# Mutating a minibinder against an HTH hxlR-type domain-containing protein

A helical protein surface that mixes nonpolar and charged side chains poses a double problem. A binder must fit the nonpolar groups closely enough to displace water, while leaving each charge either solvated or paired. The target here, an HTH hxlR-type domain-containing protein, presents such a surface to a 72-residue minibinder.

Target sequence: MAIENVKCPITSFLMLVGGKWKPIILYYLALGPKRFGEIDVRINGLSRKVLTEQLKELERDGFVTRKAYRESPPRVEYELTAEGSSLSNVFDSMEAWVNQYKEKMS

Starting binder: SREAEAAGASVPELARRFRDFVILMASLFVQEAKETGASPEKLEDIKSFLRGLKEIAKDDPEALATIELFLQ

In silico complex, binder last:
């Protein structure tokens, strides 16, 4: 109970962008805007239902934006927001630290 | 735009940083599972995910070597 009542900013951050699926979804969107099917076909083992849920969460949290184009039939694309793109700087710093740490332990 | 400039990276560099993070996080999850004695089922699930990342790393021998190291 006590640990669950303490919100760690780092834990909160990793819950937003961590896990099995969100990092790889963000990777594909870092390549440029994608339609749902373009993401779906790229990630083996990720169901369409789960992909839908992950994208809704990423949009809710401000890392991804959904653009609907009024065409016939309608076209929908997903892309990183500026906030989503800026995550790359955080990830780069974490990678550098972890690589130094791995070398010390080997 | 201003947001792109704040990120400080071109699109190819942006994508590479995200890919490297994906591989790094998955590798760390495997290592933690080994060290904490996670169930064989949980460990194999994490390893299977890491093994699948070879597809997005296939053009980067250093990334592939990292994946292979953590699969051992």
């Amino acid at each position: 109970m006590a640990i669950e009542n303490v919100k760690c900013p780092i834990t909160s951050f990793l819950m937003l962008v961590g896990g099995k699926w969100k990092p790889i979804i963000l990777y594909y969107l870092a390549l440029g805007p994608k339609r749902f099917g373009e993401i779906d076909v790229r990630i083996n083992g990720l169901s369409r239902k789960v992909l839908t849920e992950q994208l809704k969460e990423l949009e809710r949290d401000g890392f991804v934006t959904r653009k609907a184009y009024r065409e016939s039939p309608p076209r929908v694309e997903y892309e990183l927001t500026a906030e989503g793109s800026s995550l790359s700087n955080v990830f780069d710093s974490m990678e550098a630290w972890v690589n130094q740490y791995k070398e010390k332990m080997s | 735009s201003r947001e792109a400039e704040a990120a400080g990276a071109s699109v190819p560099e942006l994508a590479r940083r995200f890919r490297d993070f994906v591989i790094l996080m998955a590798s760390l999850f495997v290592q933690e599972a080994k060290e904490t004695g996670a169930s064989p089922e949980k460990l194999e699930d994490i390893k299977s995910f890491l093994r699948g990342l070879k597809e997005i790393a296939k053009d980067d021998p250093e990334a592939l070597a990292t994946i292979e190291l953590f699969l051992q």

All structures and effects described here are computed, and none is confirmed by experiment.

At the start, binder helix 2 lies across target residues including P23, Y27, A30 and F91. Helix 1 meets target S85, and helix 3 reaches target K20 and W21. Each variant is built on and compared with the baseline, the best design so far. Mutations always refer to the binder.

## F18P and F21D

The predicted affinity with F18P and F21D is compromised. Binder F18 originally nestles among target L26, Y27, L87 and F91, while F21 touches target P23, F91 and M94. The variant has no reliable placement, but proline plausibly disrupts the helix, and aspartate suits a nonpolar surface poorly.

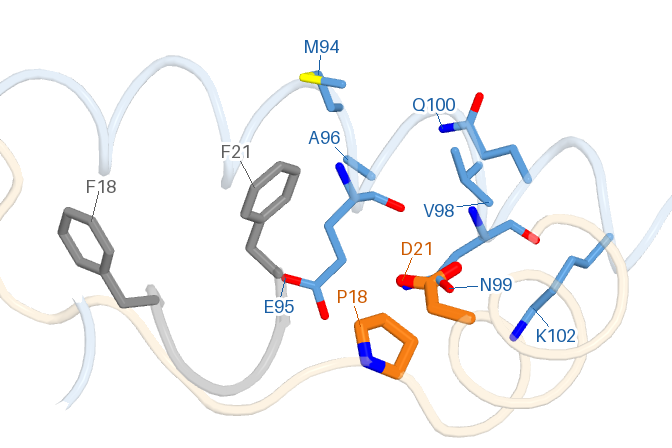
F18P and F21D on the baseline pose with target M94, E95 and V98; old side chains are gray, new ones orange and target residues blue. In every panel, a dashed line is a polar contact in that particular model; only those that persist from model to model count as bonds in the text.

## R19L and I56Y

With R19L and I56Y in place, the binder is expected to hold the target more loosely. Both original side chains rest against target Y27. Their replacements cannot be located with confidence, so a disturbed fit around that ring is only an inference.

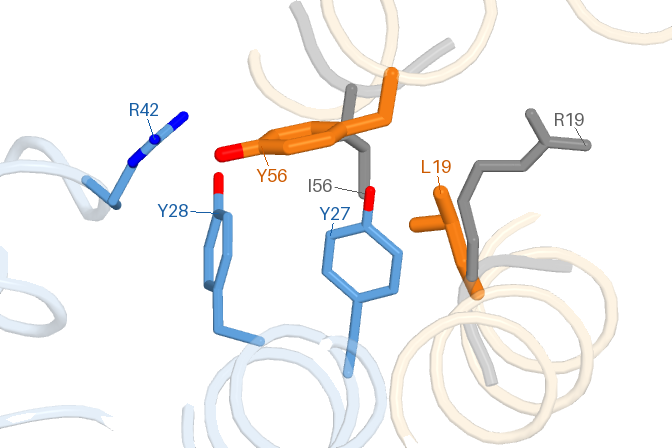
R19L and I56Y on the baseline pose, with target Y27, Y28 and R42.

## E3G and R19I

Together, E3G and R19I hurt modelled binding. Binder E3 has no consistent partner, whereas R19 leans on target Y27. The new pose is uncertain; glycine may loosen helix 1, and isoleucine may lack the reach of arginine.

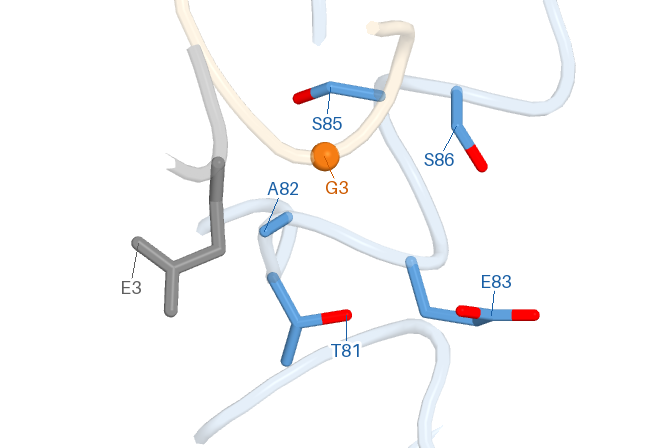
E3G on the baseline pose, with target A82, E83 and S85.

## R17N and V22W

Applied to this binder, R17N and V22W are predicted to be detrimental. Binder R17 lies along target S88 and D92 and hydrogen-bonds to target N89, while V22 fits against target P23 and I24. No dependable pose emerges, but asparagine may be too short and tryptophan too large.

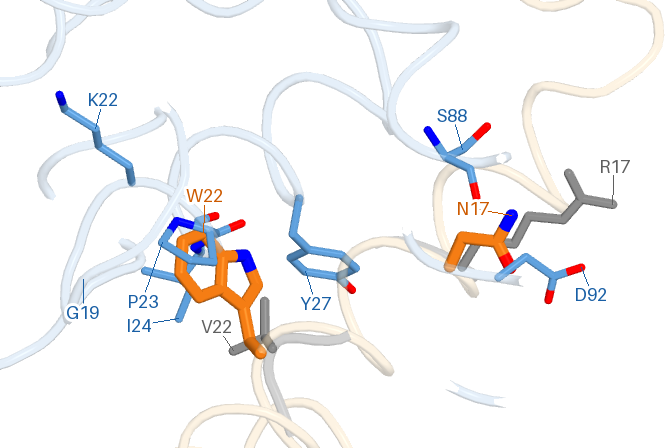
R17N and V22W on the baseline pose, with target P23, I24, S88 and D92.

## I56T and F70Y

Computed affinity falls with I56T and F70Y. Binder I56 contacts target Y27, and F70 has no regular contact. The variant's placement is unresolved. Threonine would offer the ring less nonpolar surface, although an indirect effect of F70Y remains possible.

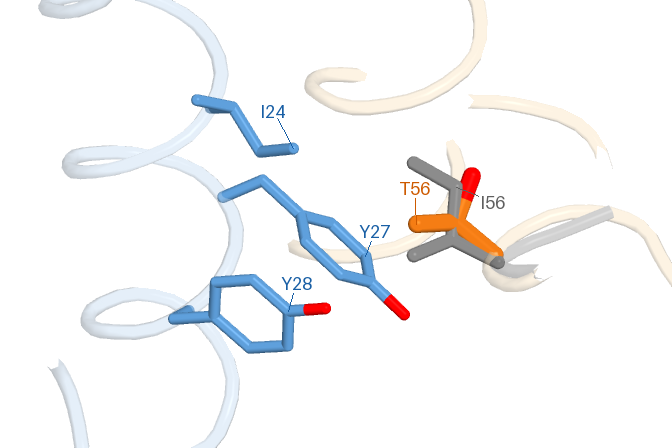
I56T on the baseline pose, with target I24, Y27 and Y28.

## E3W and F21L

Once E3W and F21L are introduced, the predicted grip loosens. Binder E3 makes no lasting contact, but F21 spans target P23, F91 and M94. Leucine may cover that patch less fully, though an uncertain pose and a second mutation prevent a firm assignment.

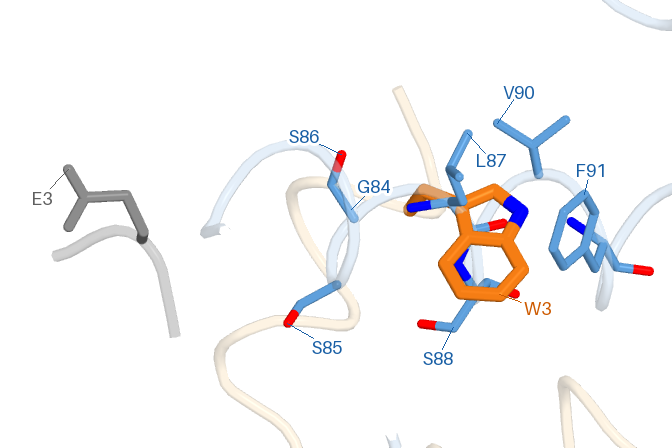
E3W on the baseline pose, with target S85, S88 and F91.

## R17G and R19V

In the calculation, R17G and R19V impair binding. The binder's R17 meets target S88, N89 and D92, and its R19 meets target Y27. The new contacts are unknown, but glycine cannot supply a side-chain hydrogen bond, and both replacements favor helices less than arginine does.

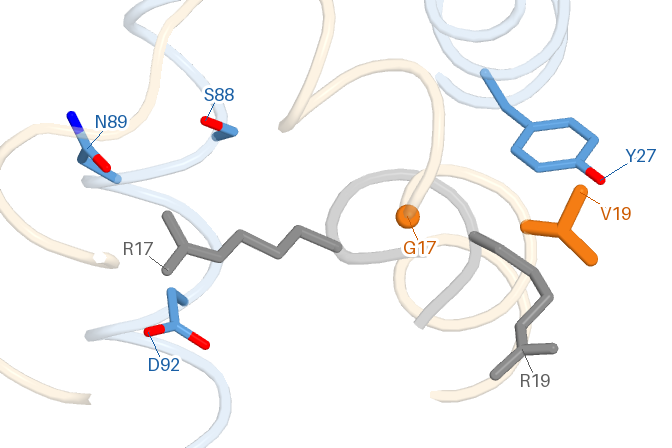
R17G and R19V on the baseline pose, with target Y27, S88, N89 and D92.

## F18K and R19I

F18K with R19I is predicted to work against binding. Both original residues touch target Y27, with F18 occupying a largely hydrophobic pocket. The variant cannot be placed reliably, but burying a charged lysine there would probably be costly.

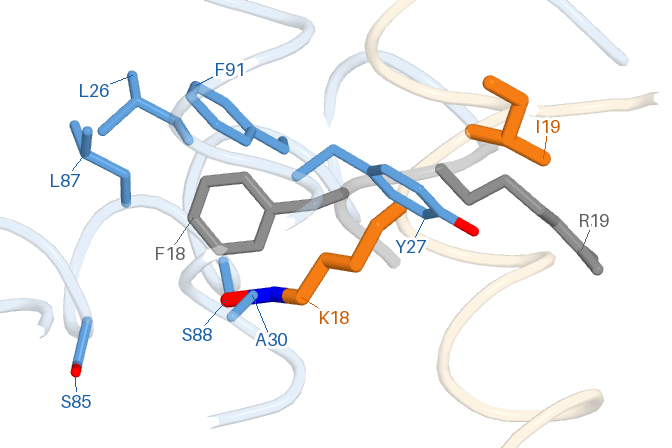
F18K and R19I with target L26, Y27, L87 and F91.

## A15I and F29Q

Expected affinity is reduced for A15I and F29Q. Binder A15 tucks against target Y27, A30 and L31, while F29 only grazes target G19. Isoleucine could crowd a space suited to a methyl group, although no trustworthy pose is available to show it.

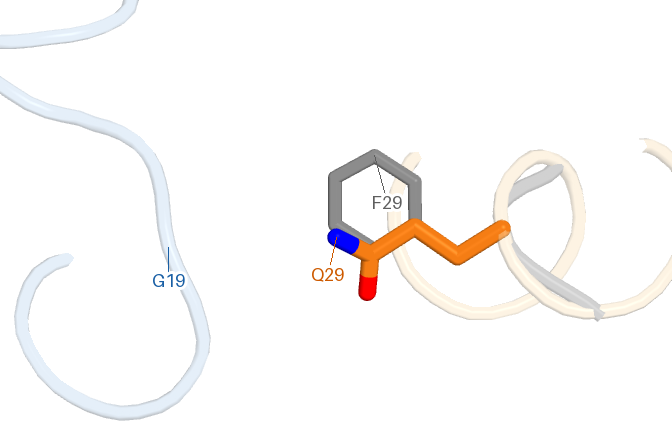
F29Q on the baseline pose, with target G19.

## L28R and F49H

Carrying L28R and F49H, the binder attaches more weakly in the prediction. Binder F49 lies against target K20 and W21; L28 has no stable partner. The new arrangement is unclear, but the smaller, more polar histidine may cover those target side chains less well.

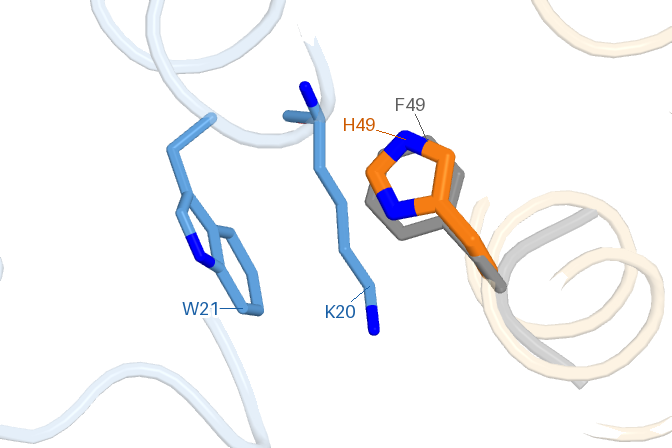
F49H on the baseline pose, with target K20 and W21.

## F21Y and F49D

F21Y and F49D together harm computed binding. Judged from the baseline, since the variant's own pose is doubtful, they add a hydroxyl near target P23, F91 and M94 and remove a ring from target K20 and W21. Either could spoil nonpolar packing. The starting design remains the baseline.

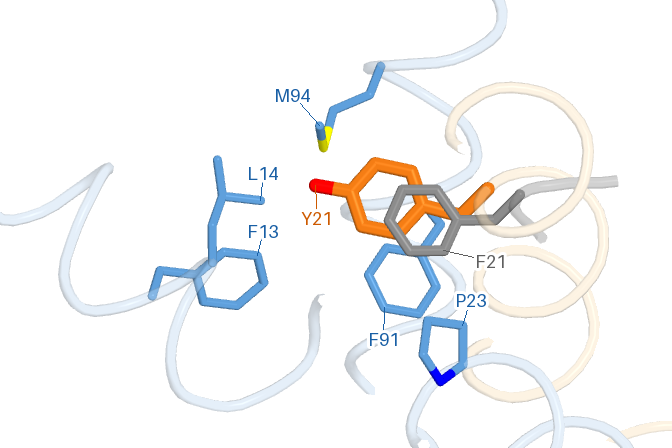
F21Y on the baseline pose, with target F13, P23, F91 and M94.

## E3A and A9L

E3A and A9L are predicted to be strongly beneficial. Where binder E3 had no steady contact, A3 sits against target L80 and forms a backbone hydrogen bond with target S85. Loop position 9, previously unengaged, now brushes target S88.

A small, uncharged residue plausibly lets helix 1 settle against the target, though neither mutation is tested alone. The gain comes despite binder R2 approaching the like charge of target K67. Both mutations enter the baseline.

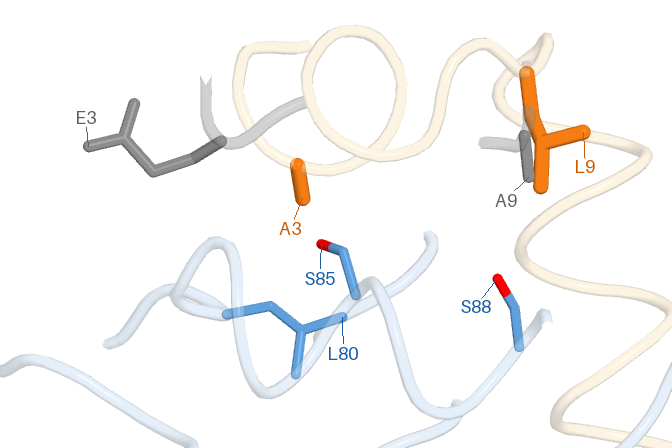
E3A and A9L with target L80, S85 and S88, the previous binder overlaid on the variant's pose.

## A3Q and L53W

Predicted affinity is severely compromised by A3Q and L53W. Binder A3 fits against target L80 and S85, and L53 only skims target I24. Both replacements are larger, so crowding is a reasonable guess in the absence of a credible pose.

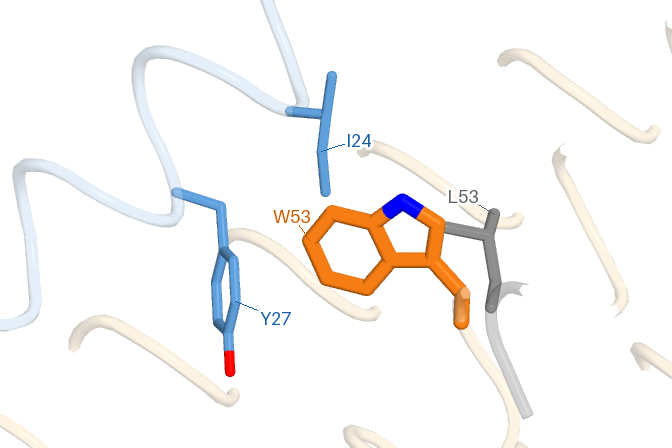
L53W on the baseline pose, with target I24 and Y27.

## A7S and F18N

With A7S and F18N, the binder is expected to bind far more loosely. Binder A7 touches target S85, and F18 fills the pocket lined by target L26, Y27, A30, L80, L87 and F91. No clear pose results. Small, polar asparagine probably fills that pocket poorly, and A7S may add to the loss.

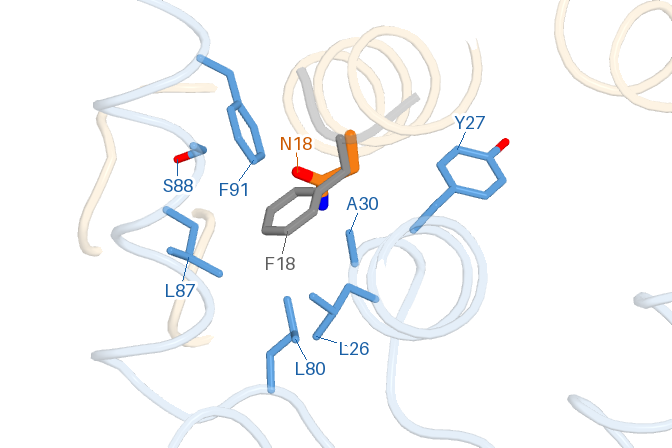
F18N on the baseline pose, with target L26, Y27, L80 and F91.

## R17S and F21Y

R17S and F21Y badly hurt modelled binding. In this baseline, binder R17 forms a salt bridge with target D92, and F21 sits among target F13, V17, P23 and F91. The new geometry is uncertain, but serine cannot keep the ion pair, and tyrosine may bury an unpaired hydroxyl.

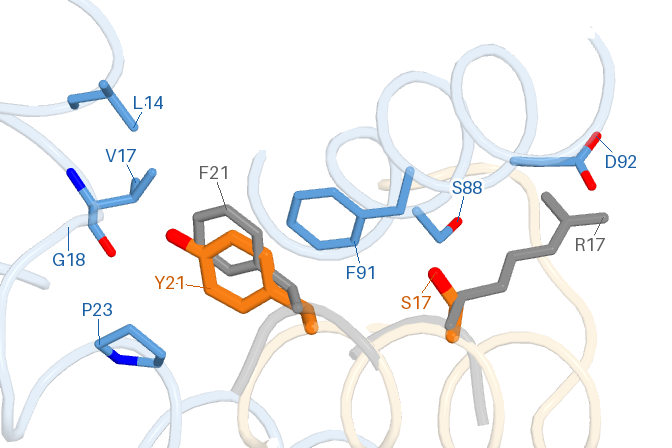
R17S and F21Y on the baseline pose, with target V17, P23, F91 and D92.

## R17K and L69F

Applied to the baseline, R17K and L69F are predicted to benefit binding. Binder K17 keeps the salt bridge to target D92 and the contact with S88, but gives up arginine's contact with target F91. Position 69 has no persistent target contact before or after.

Binder D20 also no longer lies close to target E95, so reduced repulsion may contribute. The two mutations' shares cannot be separated, and both are carried forward.

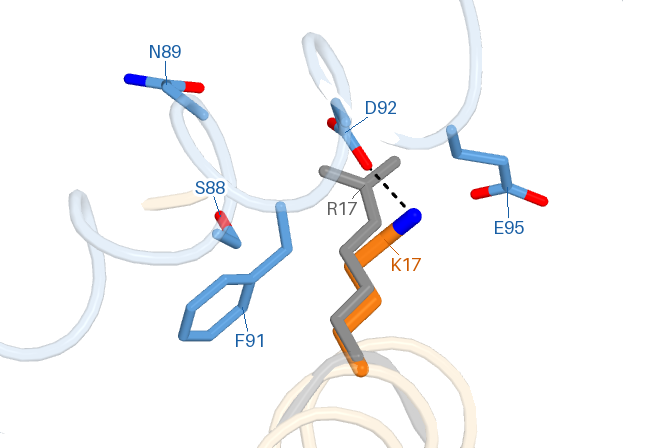
R17K with target S88, F91, D92 and E95.

## R2L and I46E

Computed affinity improves with R2L and I46E. Leucine removes the binder's positive charge beside target K67 and lightly touches target E79. Binder I46 had no steady partner, whereas E46 forms a salt bridge with target K20.

Better charge matching at these two sites may outweigh the loss of a salt bridge between binder R16 and target E95. This variant becomes the baseline.

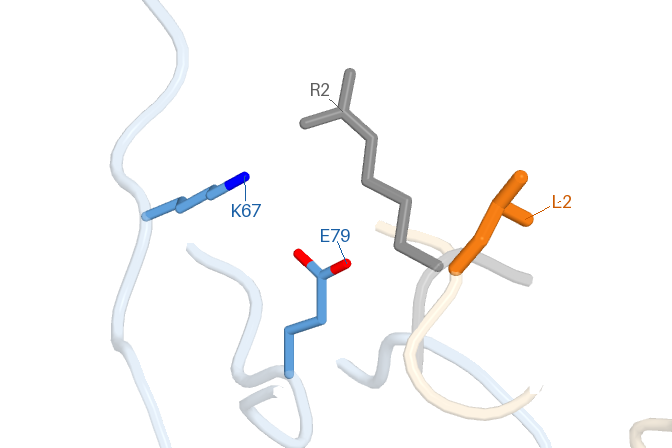
R2L with target K67 and E79.

## V22W and L53M

Once V22W and L53M are made, the binder is predicted to hold the target much more loosely. W22 retains valine's contacts with target P23 and I24 and adds Y27, while M53 loses leucine's faint contact with target I24. Binder D20 again approaches target E95.

The bulky ring may shift helix 2 unfavorably, consistent with the earlier variant containing V22W, although neither isolates it. Touching more of the target need not mean fitting it better.

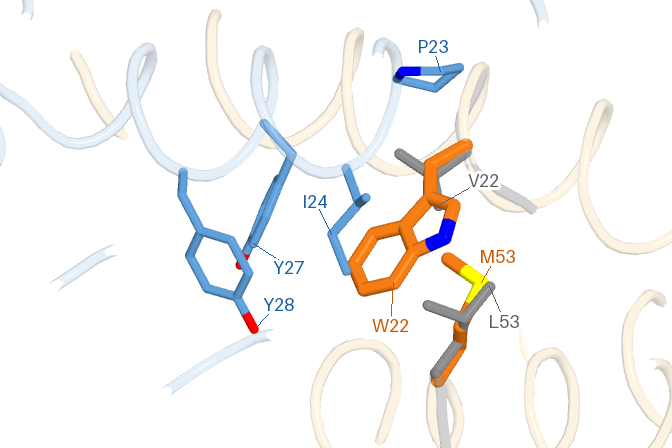
V22W and L53M with target P23, I24 and Y27.

## M25V and F29E

M25V and F29E weaken binding in the calculation. Binder M25 reaches target G18, G19 and P23, but valine keeps only P23. Binder F29 now covers target G19 and K20, whereas glutamate makes no lasting contact, even with the lysine. Lost packing over this target loop is the likely cause, and the baseline stands.

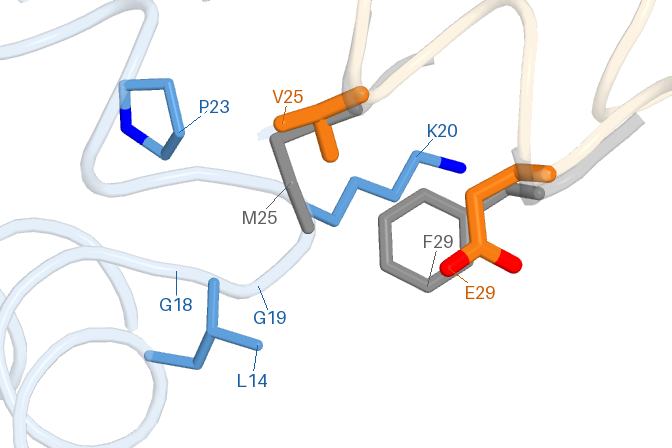
M25V and F29E with target G18, G19, K20 and P23.

## The resulting design

The best design carries R2L, E3A, A9L, R17K, I46E and L69F. It is predicted to bind far better than the start, with a confidently modelled interface.

Final binder: SLAAEAAGLSVPELARKFRDFVILMASLFVQEAKETGASPEKLEDEKSFLRGLKEIAKDDPEALATIEFFLQ

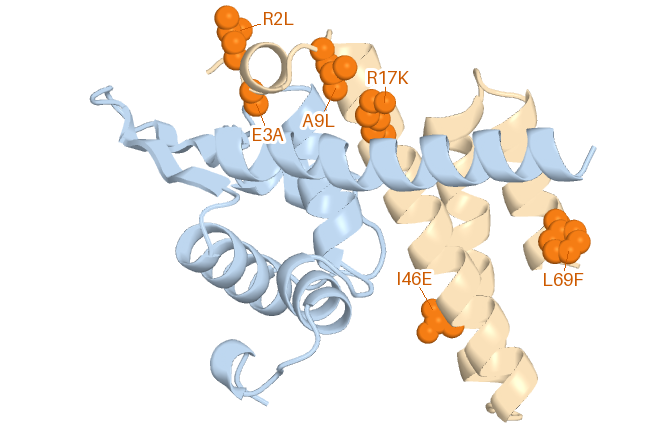
The whole final complex, with the target pale blue, the binder pale orange and side chains that differ from the start as orange spheres.

## What this target asks of a binder

The predictions favor a nonpolar face on binder helix 2. F18 fills the pocket around target L26, Y27 and L87, and F21 lies between target P23 and F91. Compact A15 and V22 flank them, while M25 and F29 cover the target loop from G18 to K20. Binder R19 and I56 meet target Y27, and aromatic F49 rests on target K20 and W21.

Around this core, the favored designs have alanine at binder positions 3 and 7 near target S85, a long positive side chain at 17 facing target D92, a carboxylate at 46 facing target K20, and an uncharged residue at 2.

Because every variant pairs two mutations, these preferences remain inferences. With that limit, the predictions argue against replacing the interface phenylalanines, enlarging binder positions 3, 15 or 22, substituting short side chains at 17, 19 or 25, and bringing like charges close to target K67 or E95.